A phenylalanine on one of the target's helices sits amid the site considered here, with other hydrophobic side chains nearby and lysine and arginine residues around them. The target is holo-[acyl-carrier-protein] synthase from Bacillota, and the binder is a helical miniprotein of 64 residues. Every structure and binding outcome below is a computed prediction, with no experiment behind it.

Target sequence: MYKIGVDMTTVSRIEKSSEKPNFLAHVFTQRELDAFYHRDKPKFASLAANFAAKEAFSKALGTGIRAFGFNDVEILRDELGAPYFNFYGKAAEIVSLGGYSAQVSLSHEGDTAIAMVLLEKTKNIINL

Starting binder sequence: MTVEEYIEAAIEDLKDELASMTETDMQFAAWDIAVDLDPDGYLTDDEVNKARVKAYDRLEELQQ

Predicted starting complex, target first:
Amino acid sequence: MYKIGVDMTTVSRIEKSSEKPNFLAHVFTQRELDAFYHRDKPKFASLAANFAAKEAFSKALGTGIRAFGFNDVEILRDELGAPYFNFYGKAAEIVSLGGYSAQVSLSHEGDTAIAMVLLEKTKNIINL
Amino acid sequence: MTVEEYIEAAIEDLKDELASMTETDMQFAAWDIAVDLDPDGYLTDDEVNKARVKAYDRLEELQQ
């Protein structure tokens, strides 16, 4: 079984909101912030794509982000630059108990970032 | 002032723009409202996210 979520967001709106003292810390994990900082400036296009990925994940589940915290969902890049999820807390619980594997694709152009999330529910769930 | 009263006041300041807000506009308005509840950083991520959800749901309701 597959579930899909899509979300779009605005890079300049992330940048504007980052002017508020605690916005970045409430929206992104420290590892996301560390990964997407160049010199002393955030990579706002990458952060906007991560923001969209968190929203797209909640849409794919159909729960909305009400069931878990925004920082329970973390998106990083592997050695080839491909995005991947880490889940914590309640989000990790939902993914594990639901037997989901999550894939994510990101893109941005101009001032728009988009994320698509594909959830696959496997037949052979390993309960822990 | 309750979180709900604060949210209503913040949305009232957006009333003239509300009818033309896109989903993205409402997402950012809701985050701005929620983060502004806690300028000193005393609220947890969960508390701020709950406020964001309340603000977003209220914006969506009033847009109809």
């Amino acid at each position: 079984m597959y579930k899909i979520g899509v979300d779009m967001t605005t890079v300049s709106r992330i940048e504007k909101s980052s002017e508020k003292p605690n916005f970045l810390a409430h929206v992104f994990t420290q590892r996301e912030l560390d990964a997407f900082y160049h010199r002393d400036k955030p990579k706002f296009a990458s952060l906007a794509a991560n923001f969209a990925a968190k929203e797209a994940f909640s849409k794919a589940l159909g729960t909305g982000i009400r069931a878990f915290g925004f920082n329970d969902v973390e998106i990083l890049r592997d050695e080839l630059g491909a995005p991947y999820f880490n889940f914590y807390g309640k989000a990790a619980e939902i993914v594990s108990l639901g037997g989901y594997s999550a894939q994510v694709s990101l893109s941005h152009e101009g001032d728009t970032a988009i994320a698509m999330v594909l959830l696959e529910k496997t037949k052979n769930i390993i309960n822990l | 002032m309750t979180v709900e009263e604060y949210i209503e006041a913040a949305i009232e300041d957006l009333k003239d723009e509300l009818a033309s807000m896109t989903e993205t506009d409402m997402q950012f308005a809701a985050w701005d409202i929620a983060v502004d509840l806690d300028p000193d950083g005393y609220l947890t991520d969960d508390e701020v996210n709950k406020a964001r959800v309340k603000a977003y749901d209220r914006l969506e309701e009033l847009q109809q």

In the starting model, the binder meets the target through helix 2, helix 3 and the loop between them. Each mutant is made from, and compared with, the best design so far, called the parent.

## Mutant 1: position 32

Asp32Tyr changes a helix 2 residue that hydrogen-bonds to the target's Ser17 and rests against its Lys20. Looking at this edit, the predicted binding verdict is neutral, and the parent stays.

Tyrosine keeps both contacts and adds packing against Ser17. Small gains elsewhere come with small losses, including the packing of binder Asp36 against Lys20, so the changes may simply cancel.

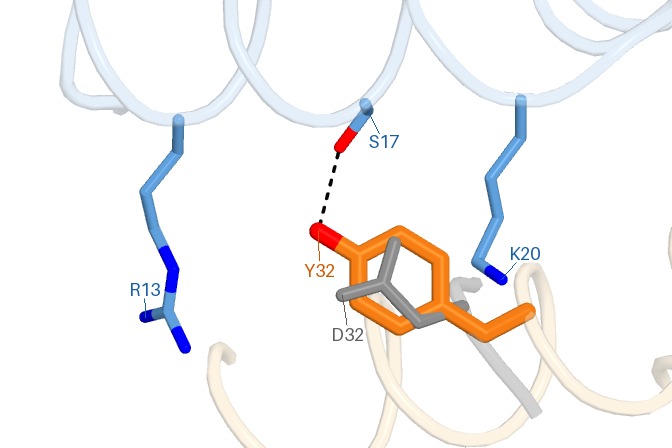
Asp32Tyr beside target Arg13, Ser17 and Lys20, with the old side chain in gray, the new one in orange and target residues in blue. Here and below, any dashes link polar atoms that lie close in one sampled model; some don't hold up in repeat predictions, and the text doesn't count them.

## Mutant 2: positions 31 and 45

The edits are Trp31Gln + Asp45Ala. On helix 2, Trp31 lies against target Phe23, Val27, Phe51 and Phe70, while Asp45 on helix 3 hydrogen-bonds to target His26 and Asn71. This variant is predicted to bind worse, and is dropped.

The model cannot place it reliably, so there are no new contacts to read. A polar amide is probably a poor match for that hydrophobic patch, but alanine also gives up hydrogen bonding, and either edit could be responsible.

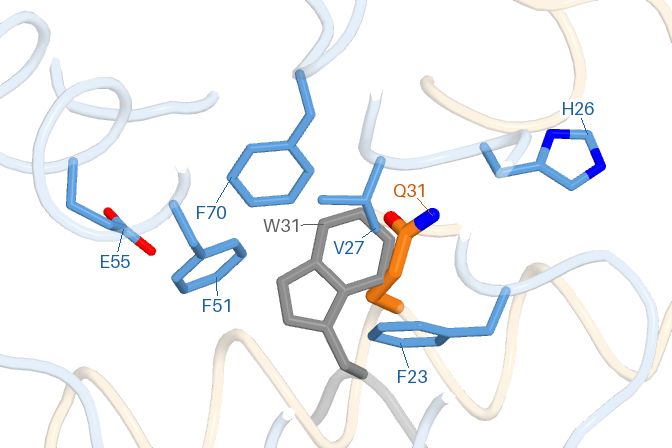
Trp31Gln among target Phe23, Val27, Phe51 and Phe70.

## Mutant 3: positions 38 and 48

In Asp38Arg + Val48Leu, the first edit replaces a loop residue whose backbone hydrogen-bonds to target Asn22. The second replaces a helix 3 residue touching target His26. Compared with the parent, predicted binding is judged worse, and neither edit is kept.

No dependable binding mode emerges. Arginine brings positive charge toward a site already rich in it, and leucine may crowd His26, though both explanations are conjecture.

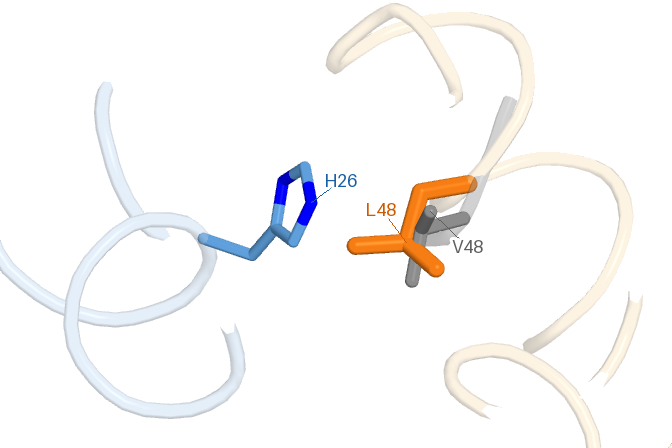
Val48Leu next to target His26.

## Mutant 4: positions 28, 31 and 41

Next comes Phe28Gln + Trp31Ser + Gly41His. Phe28 on helix 2 leans on target Arg13 and Ile14, Trp31 covers the hydrophobic patch, and Gly41 in the loop only grazes target Asn22. The computed verdict is strongly unfavorable, so the parent is retained.

The position of this mutant on the target is uncertain. Exchanging two aromatic rings for smaller polar groups plausibly strips helix 2 of much of its nonpolar contact surface, although the loop edit may contribute.

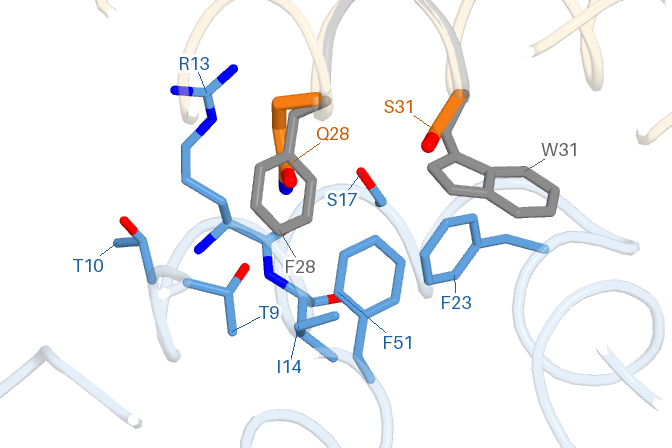
Phe28Gln + Trp31Ser, laid onto the parent's pose, near target Arg13, Ile14, Phe23 and Phe51.

## Mutant 5: positions 27, 31 and 52

This mutant carries Gln27Ile + Trp31Met + Arg52Phe. Gln27 on helix 2 only brushes target Asp7, Phe51 and Glu55, and Trp31 occupies the hydrophobic patch. Arg52 on helix 3 forms a salt bridge with target Glu55 and touches target Ile65. The modelled interface binds better, and this becomes the parent.

Ile27 now packs against target Phe51, Glu55, Ile65 and Phe70. Met31 keeps target Phe23, Val27 and Phe70, and Phe52 meets Ile65 and Phe70. Binder Phe28 also reaches target Thr9, Phe23 and Phe51. A more continuous hydrophobic face seems to outweigh the lost salt bridges of Arg52 and of binder Asp25, which had paired with target Arg13. No single edit can take the credit, but position 31 evidently accepts a nonpolar side chain without a ring.

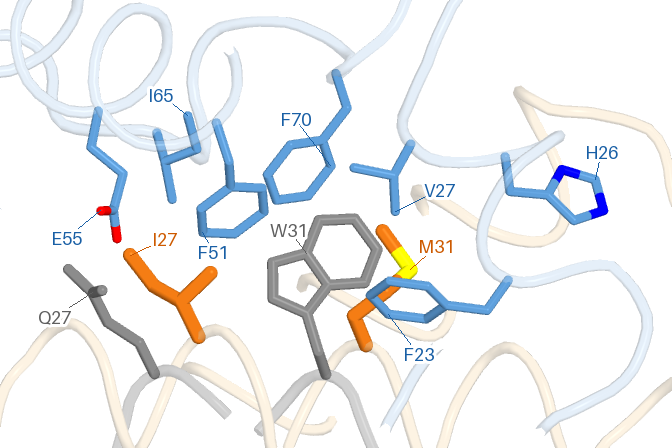
Trp31Met + Gln27Ile with target Phe23, Val27, Phe51, Glu55, Ile65 and Phe70.

## Mutant 6: position 57

Asp57Gln alters a helix 3 residue that forms a salt bridge with target Arg66. Set against the parent, its predicted binding is worse, and the edit is discarded.

Glutamine hardly reaches a contact with Arg66, and target Arg13 switches partners from binder Asp32 to Asp25. The likely cost is losing a steady polar contact with Arg66, perhaps because the longer side chain positions its amide poorly.

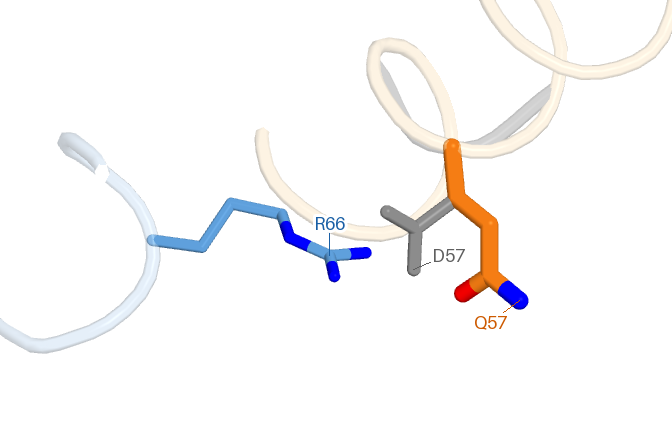
Asp57Gln beside target Arg66.

## Mutant 7: positions 24, 35 and 52

The edits are Thr24Ile + Val35Met + Phe52Met. On helix 2, Thr24 hydrogen-bonds to target Glu55 and Val35 touches target Phe23, while Phe52 lies against target Ile65 and Phe70. The predicted verdict is unfavorable, leaving the parent in place.

Ile24 trades the hydrogen bond for packing against target Arg13, and Met35 adds target His26. Met52 loses Phe70, however, and binder Ile27 loses Phe51, Glu55 and Phe70. The added contacts may not make up for this looser center.

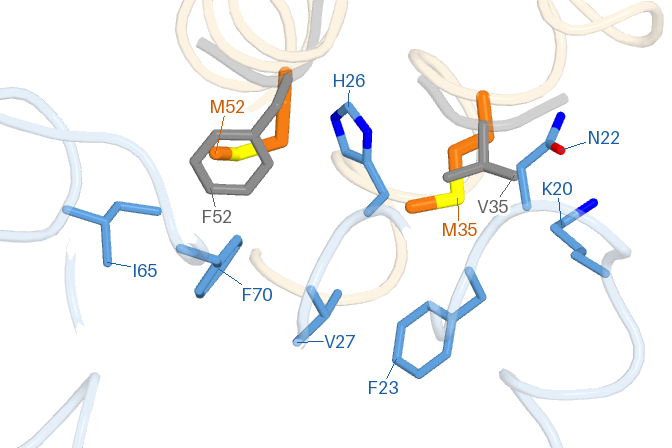
Val35Met + Phe52Met with target Phe23, His26, Ile65 and Phe70.

## Mutant 8: positions 27, 36 and 52

Ile27Tyr + Asp36Lys + Phe52His changes the two residues that share target Ile65 and Phe70, along with a helix 2 aspartate salt-bridged to target Lys20. This variant is predicted to bind far worse, and is set aside.

With no trustworthy model of the complex, only general chemistry can guide us. Lysine would face a like charge, tyrosine may be too bulky for the isoleucine's space, and histidine is less hydrophobic than phenylalanine.

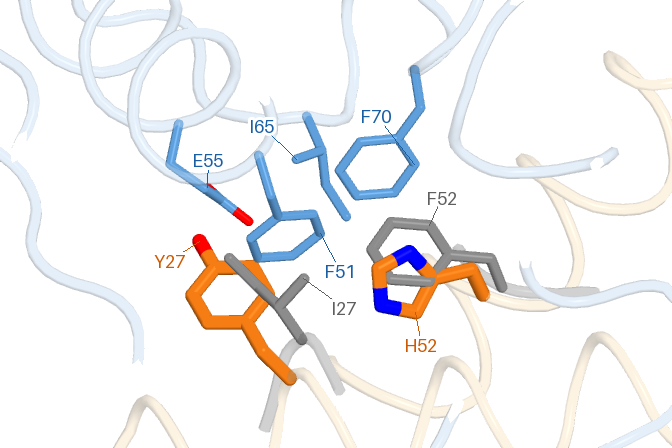
Ile27Tyr + Phe52His with target Phe51, Glu55, Ile65 and Phe70.

## Mutant 9: positions 20, 26 and 52

In Ser20Gly + Met26Lys + Phe52Arg, the first two edits, on helices 1 and 2, affect residues with no lasting target contact. Phe52 touches target Ile65 and Phe70. Predicted binding is judged about equivalent, and the parent is unchanged.

Gly20 and Lys26 make no stable contact either. Arg52 still lies against Ile65 and Phe70 and adds hydrogen bonds to the backbone of target Ile65 and Phe68, while binder Ile27 loses Phe51 and Phe70. Arginine's long stem and polar tip apparently can stand in for the ring, which suggests that Arg52Phe was not essential to the earlier gain.

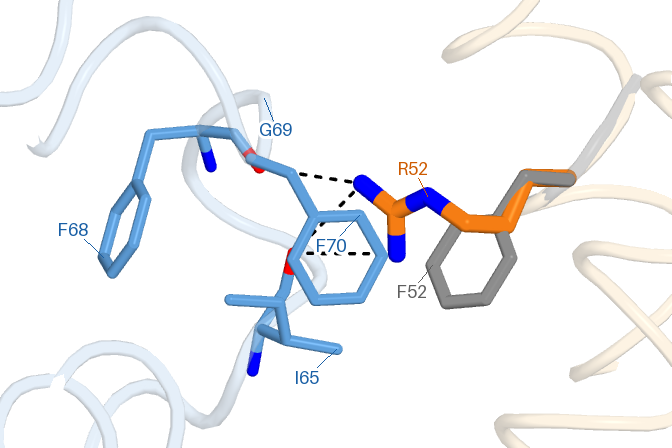
Phe52Arg beside target Ile65, Phe68, Gly69 and Phe70.

## Mutant 10: positions 23, 28 and 39

Here the edits are Glu23Tyr + Phe28Pro + Pro39His. Binder Glu23 on helix 2 pairs with target Lys59, and Phe28 spans target Thr9, Arg13, Ile14, Phe23 and Phe51. The backbone of Pro39 in the loop hydrogen-bonds to target Asn22. The computed binding verdict is unfavorable, and the edits are dropped.

Tyr23 finds no stable partner, Pro28 keeps only Arg13 and Phe51, and His39 merely skims target Pro21 and Asn22. All three positions lose contact, and proline may also strain helix 2. A new hydrogen bond from binder Asp38 to target His26 apparently does not compensate.

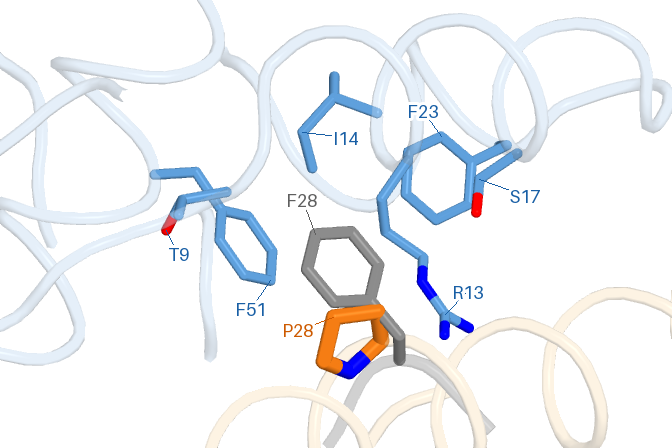
Phe28Pro with target Thr9, Arg13, Ile14, Phe23 and Phe51.

## Mutant 11: positions 19 and 32

Ala19Pro + Asp32Tyr combines an edit on helix 1, clear of the target, with one seen before. In the present parent, Asp32 forms a salt bridge with target Arg13, hydrogen-bonds to Ser17 and touches Lys20. The variant is predicted to bind better, and becomes the parent.

Pro19 makes no lasting contact. Tyr32 keeps the hydrogen bond and packs against target Ser17, Lys20 and Phe23, while binder Asp25 takes over Arg13. Binder Val35 gains target Lys20 and His26, though Ile27 and Phe28 shed some contacts. Asp32Tyr was neutral in the starting design, so its value may depend on neighbors such as the smaller Met31, or the proline may help indirectly.

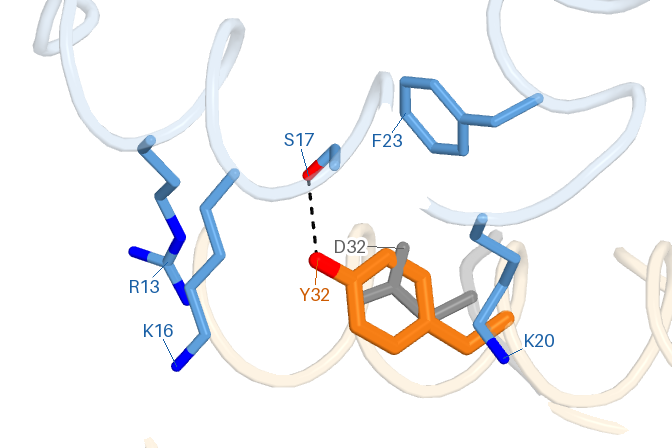
Asp32Tyr with target Arg13, Ser17, Lys20 and Phe23.

## Mutant 12: positions 35, 40 and 60

The edits are Val35Ile + Asp40Glu + Glu60Ile. Val35 nestles among target Lys20, Asn22, Phe23 and His26, and Asp40 in the loop grazes Asn22. Glu60 on helix 3 forms a salt bridge with target Arg66. Against the parent, modelled binding is judged worse, so nothing is carried forward.

Ile35 loses Asn22, binder Asp36 stops packing against Lys20, and neither Glu40 nor Ile60 holds a target contact. The missing salt bridge is a plausible cause, as is extra bulk at position 35.

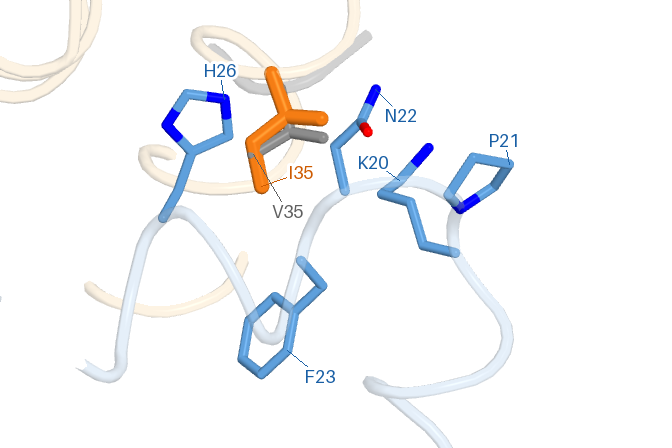
Val35Ile among target Lys20, Asn22, Phe23 and His26.

## Mutant 13: positions 49 and 57

Asn49Ser + Asp57Tyr changes two helix 3 residues. Asn49 lightly touches target Phe68 and Gly69, and Asp57 pairs with target Arg66. The predicted verdict is unfavorable, and the parent stands.

Ser49 remains marginal. Tyr57 packs against target Ile65 and hydrogen-bonds to its backbone, and binder Tyr56 also shifts from Arg66 to Ile65. Glu60 loses its salt bridge as well. The new contacts with Ile65 seem a poor exchange for that hold on Arg66.

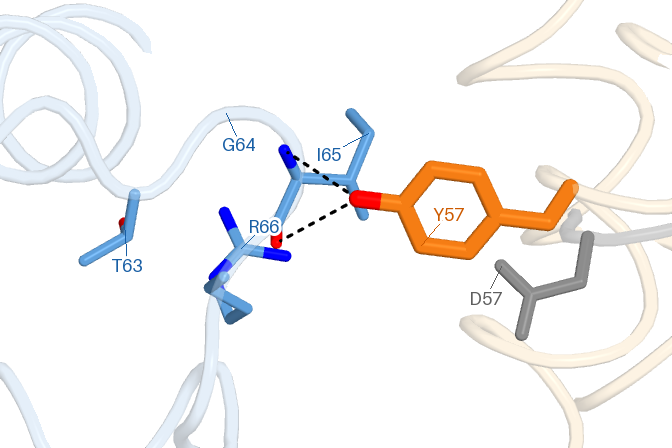
Asp57Tyr near target Gly64, Ile65 and Arg66.

## Mutant 14: position 57

Asp57Asn replaces the aspartate paired with target Arg66 by an amide of nearly the same shape. The computed interface binds better, and this mutant is the new parent.

Asn57 hydrogen-bonds to Arg66, and the other contacts are unchanged. Together with the glutamine and tyrosine results, this suggests that a short polar side chain reaching Arg66 matters more than charge. The contacts do not explain why asparagine outperforms aspartate.

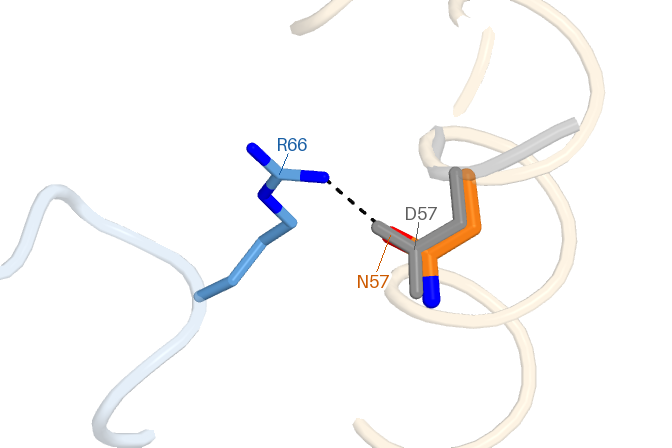
Asp57Asn beside target Arg66.

## Mutant 15: positions 27 and 28

Ile27Phe + Phe28Leu edits neighbors on helix 2. Ile27 touches target Ile65, and Phe28 contacts target Arg13, Ile14, Phe23 and Phe51. Predicted binding is judged far worse than the parent's, and both edits are discarded.

No reliable complex is obtained. Since both replacements are hydrophobic, shape is the likelier problem: a ring may not fit at 27, and leucine may underfill the space at 28.

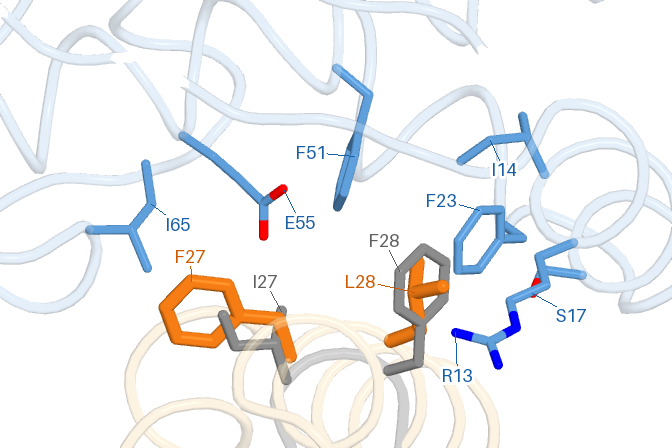
Phe28Leu + Ile27Phe with target Arg13, Ile14, Phe23, Phe51 and Ile65.

## Mutant 16: positions 35 and 57

Val35Gln + Asn57Tyr replaces the valine among target Lys20, Asn22, Phe23 and His26 and the asparagine bonded to target Arg66. The predicted verdict is strongly unfavorable, and the parent is kept.

Gln35 retains only Phe23 and His26, and Tyr57 again turns to target Ile65. Binder Met31 gains target Phe51 but loses His26 and Val27. Disturbing two separate parts of the interface may account for the size of the drop.

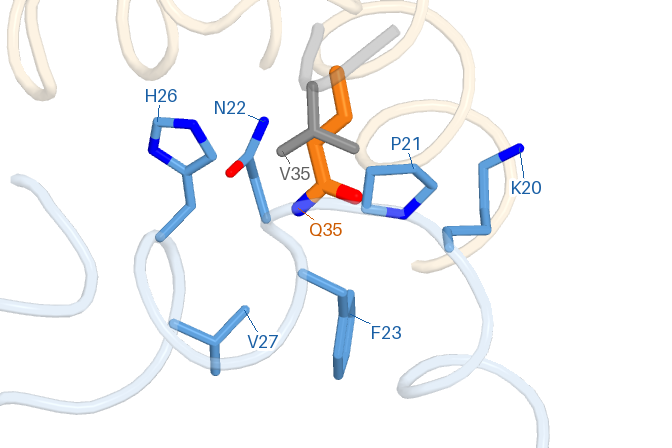
Val35Gln among target Lys20, Asn22, Phe23 and His26.

## Mutant 17: position 11

Ile11Val shortens a helix 1 residue with no lasting target contact. This variant is predicted to bind much like the parent, which stays.

Valine is also clear of the target, so the interface probably does not feel this conservative edit.

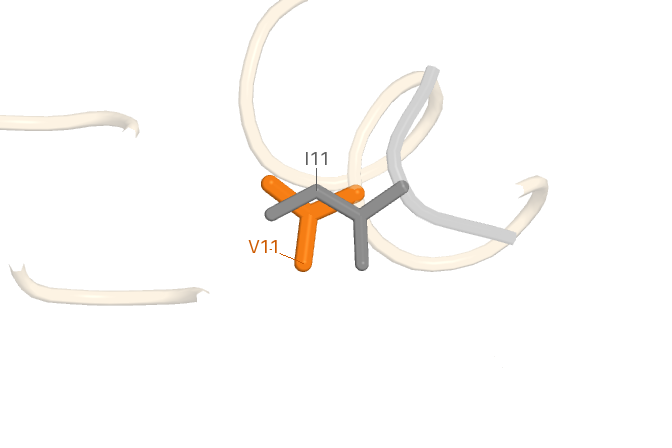
Ile11Val, with no target residue close enough to be drawn.

## Mutant 18: positions 12 and 42

Glu12Leu + Tyr42Asp changes one residue on helix 1 and one in the loop, neither in steady contact with the target. Modelled binding is judged roughly equivalent, and the edits are not adopted.

Both new side chains remain off the interface, which likely explains why such different chemistry has so little effect.

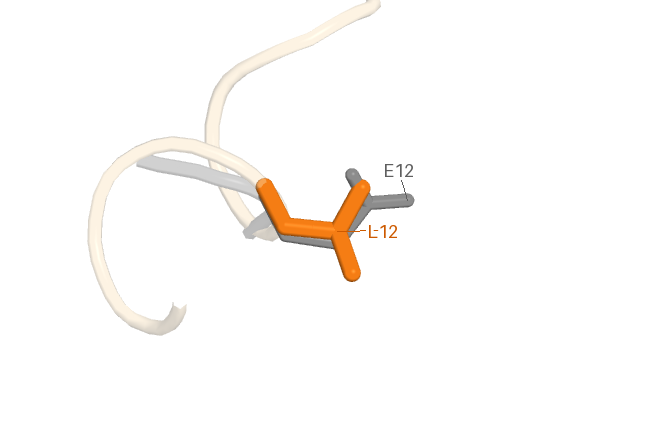
Glu12Leu, with no target residue near enough to be shown.

## What the target favors

The best design overall is mutant 14, which carries Ala19Pro + Gln27Ile + Trp31Met + Asp32Tyr + Arg52Phe + Asp57Asn. It is predicted to bind far better than the starting design, and its interface is modelled with confidence.

Final binder sequence: MTVEEYIEAAIEDLKDELPSMTETDMIFAAMYIAVDLDPDGYLTDDEVNKAFVKAYNRLEELQQ

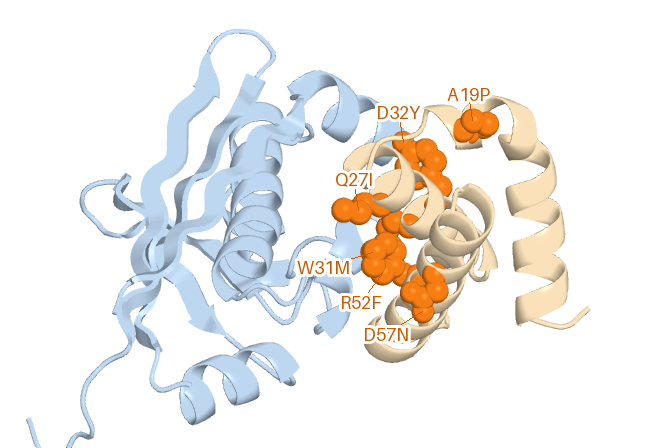
The final complex, with the target in pale blue, the binder in pale orange and side chains that differ from the start as orange spheres.

The predictions favor a well-fitted hydrophobic face on helix 2, laid over target Phe23, Val27, Phe51, Ile65 and Phe70. That means isoleucine at binder position 27, phenylalanine at 28, a sizeable nonpolar residue such as methionine at 31, and a compact valine at 35. In this setting, tyrosine at 32 supplies both packing and a hydrogen bond to target Ser17. Position 52 accepts phenylalanine or arginine against target Ile65 and Phe70.

Around this center, the predictions favor polar partners. Binder Asp25 and Asp36 pair with target Arg13 and Lys20, the loop backbone bonds to target Asn22, and binder Asp45 bonds to target His26 and Asn71. Target Arg66 is best met by a short amide at 57, with Glu60 alongside.

Mutants fare worse in the predictions when they put polar residues at 28 or 31, rings at 27 or larger side chains at 35, or when they weaken the hold on Arg66. Most of these warnings come from combined edits, so they mark risks rather than isolated causes.